User: I have a 69-residue minibinder against gonadal protein gdl, possibly just one domain of it.

Target: MYIFPKKMDNPSTSSATSPTPQDLQRKLYFLVEQLQQMAGELPAQYQMRLPYELLSGLANSLLNDTIFEIVKGLMEIQHVTEKHLFQQRLQLVNQQKIESEEALSSATKDDELSAMKTSLEKKHKEELKEMDMNIILQLDQKVADQQGILEKAGVPGFYVTNNPLEIQVQMRLCDFIIRLSKMDVPS

Starting binder: EEELDEDELEELFKEFLEDLRKTYKELKKENKPKSLKKDVDDEDDEEDEDELDELRFEAWAERFRVILQ

Structure prediction before any mutation:
Amino acid sequence: MYIFPKKMDNPSTSSATSPTPQDLQRKLYFLVEQLQQMAGELPAQYQMRLPYELLSGLANSLLNDTIFEIVKGLMEIQHVTEKHLFQQRLQLVNQQKIESEEALSSATKDDELSAMKTSLEKKHKEELKEMDMNIILQLDQKVADQQGILEKAGVPGFYVTNNPLEIQVQMRLCDFIIRLSKMDVPS
Amino acid sequence: EEELDEDELEELFKEFLEDLRKTYKELKKENKPKSLKKDVDDEDDEEDEDELDELRFEAWAERFRVILQ
């Protein structure tokens, strides 16, 4: 009985660079089934916005591996952005602590100490509010940018919107795509 | 001061999330169209949007919490 090294050199094992129509159809059925299952896990208000036509269109677009890479990249940029914004917030809080310690160590009178505390507290509260407003604006802009990129890529279900429910549906779709990217997809 | 222990960092994180939540609600109220539908009975729509905004904020909070790790 001869050994057949069919695993490495055989183009019939989906390791080929050009998948057959049967490979794509098998992949499509798997993706549709998984998307339907994930959508079924959501509350009814989300399920009403995730009809079969949307999920099957999305699955078809995901036959293109480029979409998976786009979503992965967008989610990585989102995570890095959120980390950066929080680190900036921590830096501001730390600077406010240092400023307070320096001001308090230089005070020699009770009246002077109380006035400095009140002034610093007001200043710090305004600084934090302004920073948090900028954080929210940057996060909202990042969501809009992601929506535009996915819309241009032709991914069903994505478009620029400010509607909170539509945004949440799109975030769930991104989560579905990421979860699919981690699965072993048959071909 | 890079010596914040885990308890202090968690407390700052909770304060950050609460401040962010308050600011987010203020910004959403400013962007809300008021006179277009010209309806006095807008409780259903407004309550749904507020609930969805809270879900969006909780998703942010979970992602920010992971970043602390």

How does it sit?

Expert: The structures and binding outcomes here are all computed, and none has been measured. Two binder helices lie against a mostly helical surface. On the first, Leu9, Leu12, Phe13 and Phe16 cover the target's Phe86, Arg89, Leu90 and Val93, while Leu20, Thr23, Tyr24 and Leu27 gather around its Ile136. On the second, Trp60, Phe64, Ile67 and Leu68 cover the target's Glu82, Lys83, Phe86 and Leu139. Binder Asp19, Arg56 and Arg63 form salt bridges with target Arg89, Asp140 and Glu82, respectively.

Each candidate is compared with the parent, the best design so far.

User: True or false: K28A strengthens binding to the target.

Expert: False; predicted binding gets weaker. Lys28, on the first helix, only grazes target Asn162 and Pro164, and alanine makes no lasting contact. Lysine's reach or charge may help, though such faint contacts explain little.

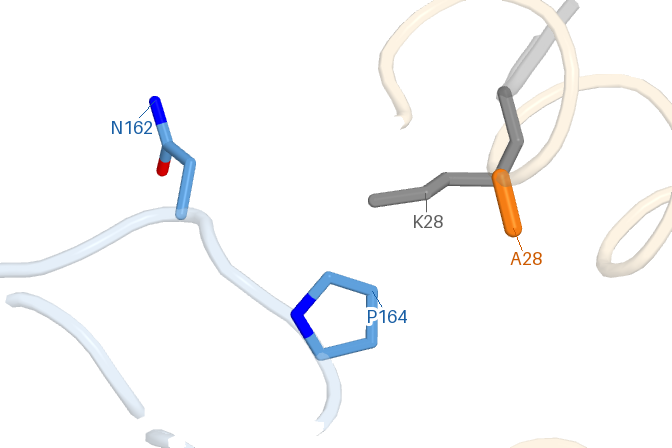
K28A beside target Asn162 and Pro164, with the old side chain gray, the new one orange and target residues blue. Throughout, dashed lines are the polar contacts of just the one model drawn; a bond that most other predictions lack is treated as absent in the text.

User: Does T23I make this binder stickier?

Expert: No, it is predicted to be less sticky. Thr23 rests against target Met133 and Ile136, whereas the isoleucine candidate cannot be placed reliably. Those greasy neighbors might seem to suit isoleucine, but its extra bulk or missing hydroxyl may be a poor fit.

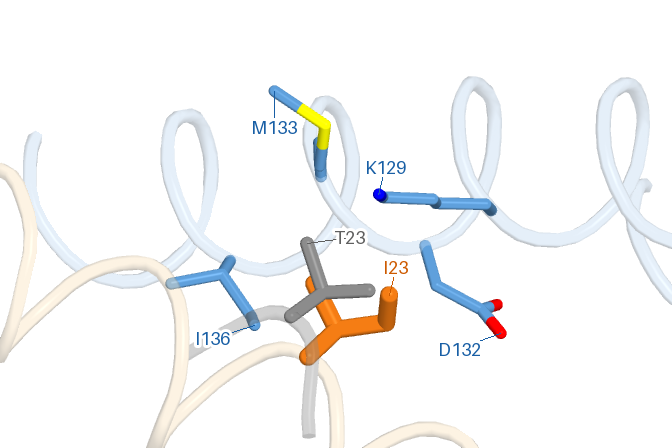
T23I with target Lys129, Asp132, Met133 and Ile136.

User: Is binding preserved, improved, or reduced following E1Q?

Expert: Preserved, in the prediction. Neither glutamate nor glutamine at the binder's loop-like tip holds on to the target, so this charge seems dispensable.

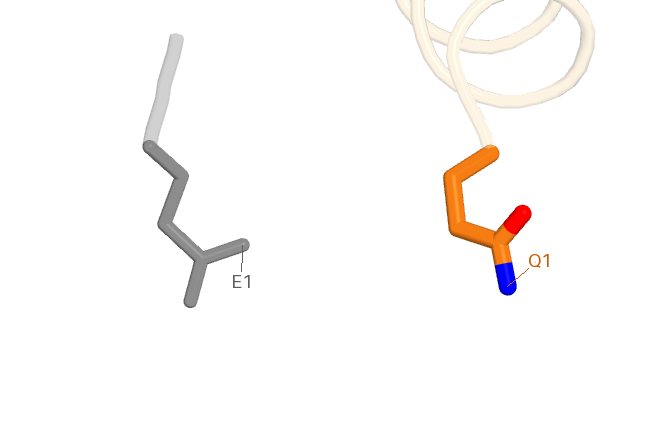
E1Q, with the old binder overlaid on the new pose and no target residue near enough to draw.

User: True or false: Y24F strengthens binding.

Expert: False; computed binding is essentially unchanged. Either ring leans on target Ile136, suggesting that the hydroxyl adds little. Binder Leu9 also picks up target Phe86, without evident benefit.

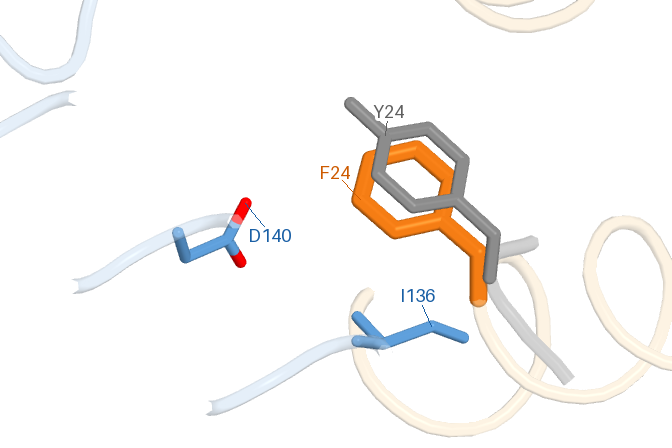
Y24F with target Ile136 and Asp140.

User: Does L20K make the binder stickier?

Expert: No, it is predicted to be far less sticky. Leu20 nestles among target Asp132, Ile135 and Ile136, and with lysine the pose becomes uncertain. Burying a charge beside two isoleucines probably costs more than the nearby aspartate could repay.

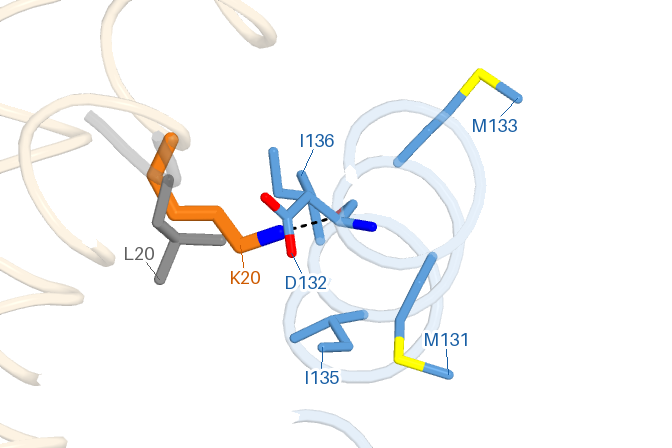
L20K among target Asp132, Ile135, Ile136 and their neighbors.

User: Is binding preserved, improved, or reduced following E1D?

Expert: Preserved, as modelled. The shorter acid makes no steady contact either. Elsewhere, binder Arg56 gains contact with target Pro164 and a hydrogen bond to the backbone of Asn162, and binder Glu62 pairs with target Arg172. Binder Leu12 and Leu52 lose target Val93 and Leu165, and the shifts bring no net advantage.

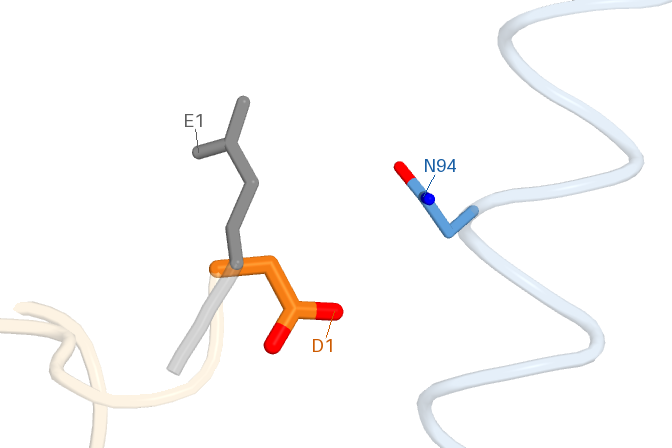
E1D near target Asn94, with the old binder overlaid on the new pose.

User: True or false: L20G strengthens binding.

Expert: False; predicted binding gets much weaker, with no dependable pose. Glycine removes the side chain that meets target Asp132, Ile135 and Ile136, and may loosen the helix. Together with the lysine result, this suggests the site needs nonpolar bulk.

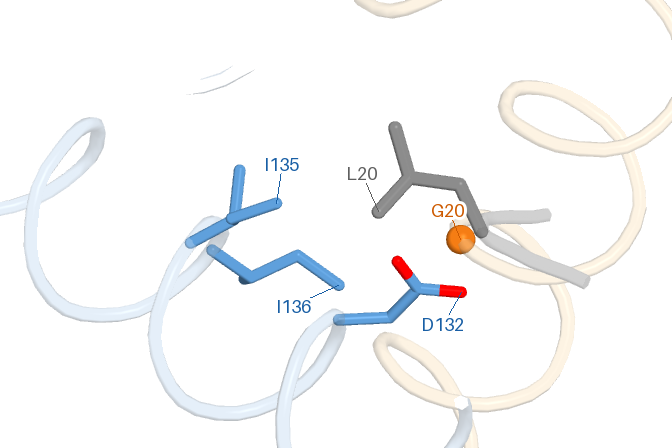
L20G with target Asp132, Ile135 and Ile136.

User: Does K28V make the binder stickier?

Expert: No, less sticky by prediction, and its placement is uncertain. Valine, like alanine, lacks the long, charged side chain that brushes target Asn162 and Pro164. That shared loss could matter, but the contacts don't settle it.

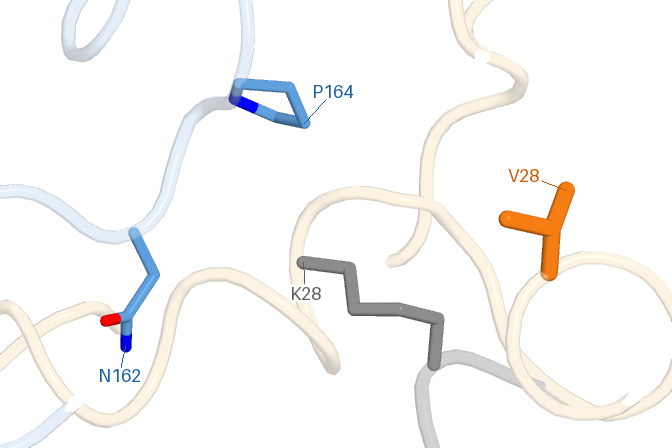
K28V near target Asn162 and Pro164, with the variant overlaid on the earlier pose.

User: Is binding preserved, improved, or reduced following E26D?

Expert: It is predicted to be preserved. Glu26, on the first helix, just reaches target Lys129, and the shorter aspartate has no steady partner. That marginal contact apparently contributes little in this parent.

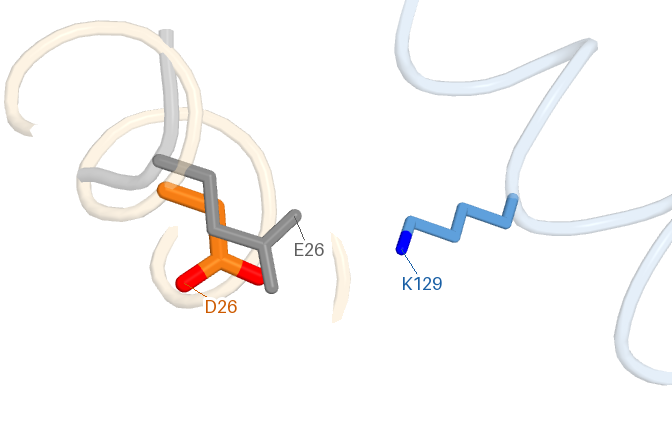
E26D with target Lys129.

User: True or false: A59G strengthens binding.

Expert: True, predicted binding improves, and this candidate becomes the parent. Ala59, on the second helix, skims target Met171, while glycine skims Gln168 instead. Binder Leu9 also gains target Phe86, but it does so with Y24F too, so that is an unconvincing explanation. Losing the methyl group may let the helix settle more comfortably.

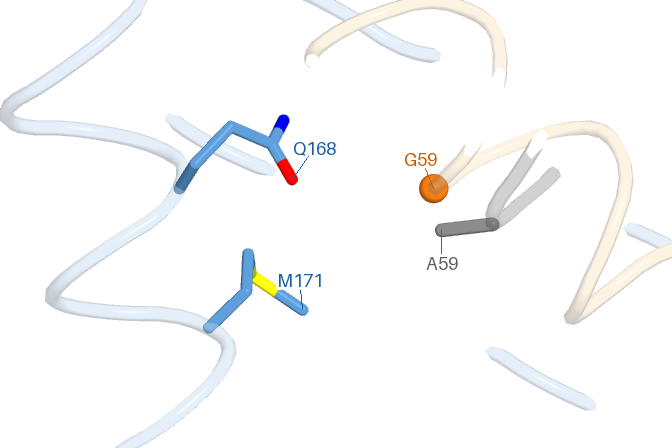
A59G with target Gln168 and Met171.

User: Does I67M make the binder stickier?

Expert: No, it is modelled as far less sticky. Both residues lie against target Glu82 and Lys83, but the first helix's contacts shift. Binder Leu9 loses target Leu90, and binder Thr23 trades target Met133 for Lys129 and a hydrogen bond to Asp132. Binder Glu30 pairs with target Lys129, and binder Asp19 escapes the like charge of target Asp132. Despite those gains, the longer methionine may disturb how the binder seats.

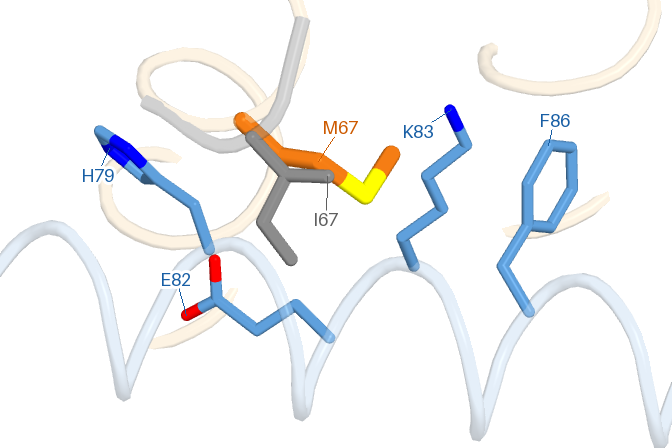
I67M with target His79, Glu82, Lys83 and Phe86, the old binder overlaid on the new pose.

User: Is binding preserved, improved, or reduced following F64I?

Expert: Sharply reduced, in the prediction. Phe64 spans target Glu82, Phe86 and Leu139, and the isoleucine candidate has no trustworthy pose. A smaller, branched side chain probably cannot fill the space of that broad ring.

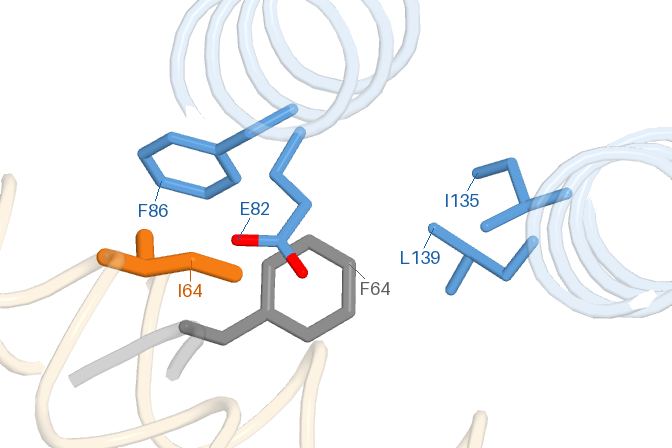
F64I with target Glu82, Phe86, Ile135 and Leu139.

User: True or false: F16M strengthens binding.

Expert: False; computed binding gets weaker. Methionine keeps target Phe86 and Arg89 but loses Ile135. Binder Asp19 gains packing against target Arg89, while binder Leu9, Leu27 and Arg56 lose target Leu90, Ile136 and Ile167, respectively. The rigid ring seems better at bridging the target's helices.

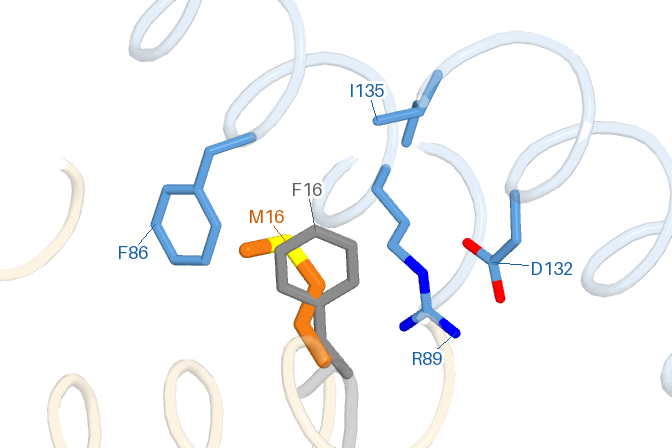
F16M with target Phe86, Arg89, Asp132 and Ile135.

User: Does I67V make the binder stickier?

Expert: Yes, it is predicted to be stickier, and it joins A59G in the parent. Valine keeps target Glu82 and Lys83 and adds Phe86. Given the methionine result, a compact side chain probably lets this end of the helix sit more snugly.

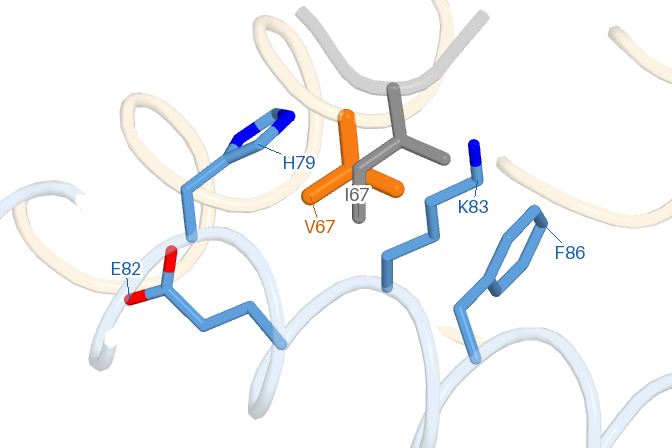
I67V with target His79, Glu82, Lys83 and Phe86.

User: Is binding preserved, improved, or reduced following R56K?

Expert: Improved, as modelled, so this replacement is carried forward too. In the parent, Arg56 pairs with target Asp140 and touches Pro164 and Ile167. Lysine keeps the salt bridge and Pro164 but gives up Ile167. Its slimmer tip may fit better, though the contacts alone don't explain the gain.

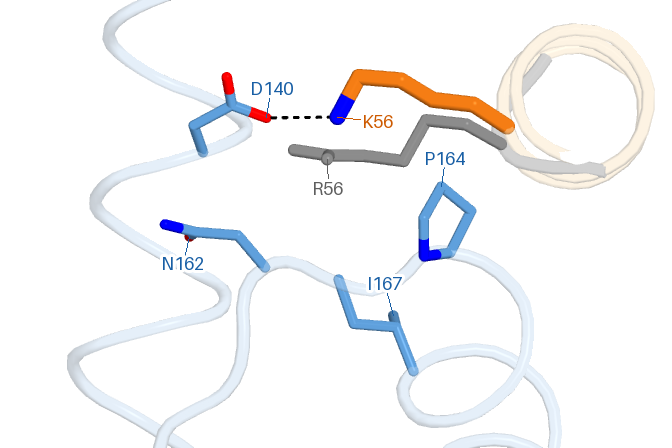
R56K with target Asp140, Asn162, Pro164 and Ile167.

User: True or false: R63H strengthens binding.

Expert: False; predicted binding gets much weaker. Arg63 lies along target Gln78 and Glu82, forming a salt bridge with the latter. Histidine hydrogen-bonds to both, but it is shorter and mostly neutral, and the bridge disappears. Binder Leu27 and Lys56 also lose target Met133 and Pro164. Hydrogen bonds seem a poor substitute for this charge pair.

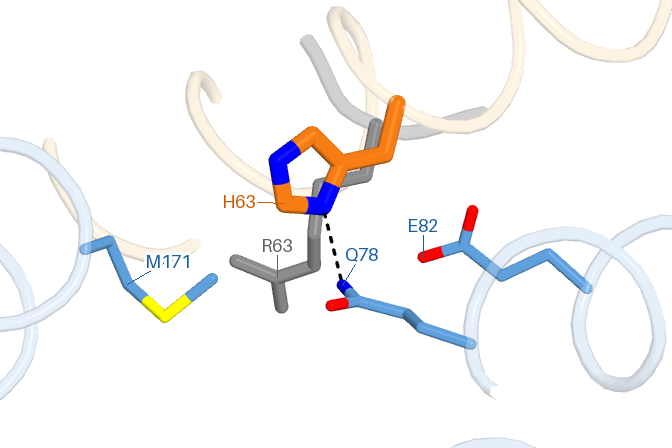
R63H with target Gln78, Glu82 and Met171.

User: Does E62H make the binder stickier?

Expert: No, it is expected to be less sticky. The parent's Glu62 forms a salt bridge with target Arg172, whereas histidine finds no steady partner. Binder Val67 trades target Phe86 for His79, and binder Leu9 loses target Leu90. The lost charge pair is a plausible cause.

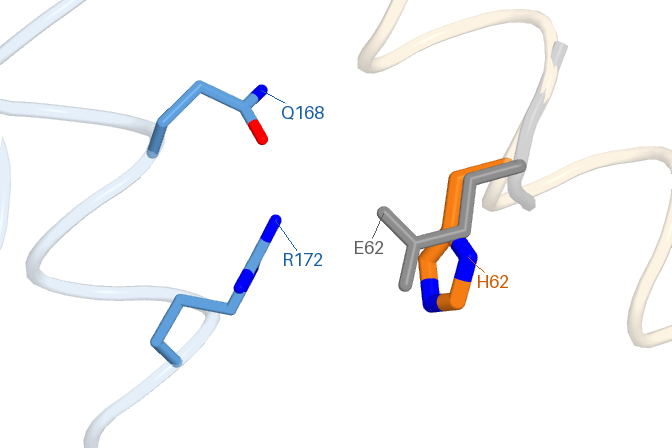
E62H with target Gln168 and Arg172.

User: Which design comes out best?

Expert: The one carrying R56K+A59G+I67V. Its modelled interface is confident, and it is predicted to bind far better than the starting design.

Final binder: EEELDEDELEELFKEFLEDLRKTYKELKKENKPKSLKKDVDDEDDEEDEDELDELKFEGWAERFRVVLQ

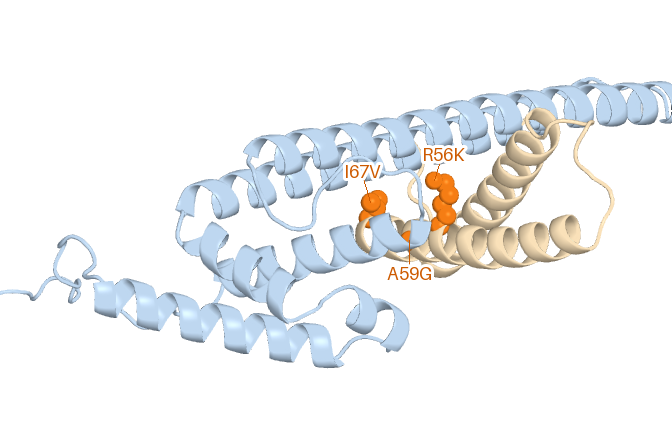
The final complex, with the target pale blue, the binder pale orange and side chains that differ from the start as orange spheres.

User: What does this target want from a binder?

Expert: The predictions favor a well-fitted nonpolar core. That means aromatic rings at binder positions 16 and 64 around target Phe86, and leucine at 20 against target Ile135 and Ile136. Binder Leu9, Phe13, Trp60 and Leu68 also line this surface, although no candidate tests them.

Around the core, they favor complementary charges: binder Lys56, Glu62 and Arg63 facing target Asp140, Arg172 and Glu82, respectively. Small residues do best at binder positions 59 and 67, glycine and valine, and Thr23 and Lys28 are worth keeping. Conservative replacements at 1, 24 and 26 make little difference.

The predictions argue against a charge or a gap at binder position 20, the nonaromatic substitutes tried at 16 and 64, extra bulk at 23, a longer side chain at 67, and histidine in place of the salt bridges at 62 and 63.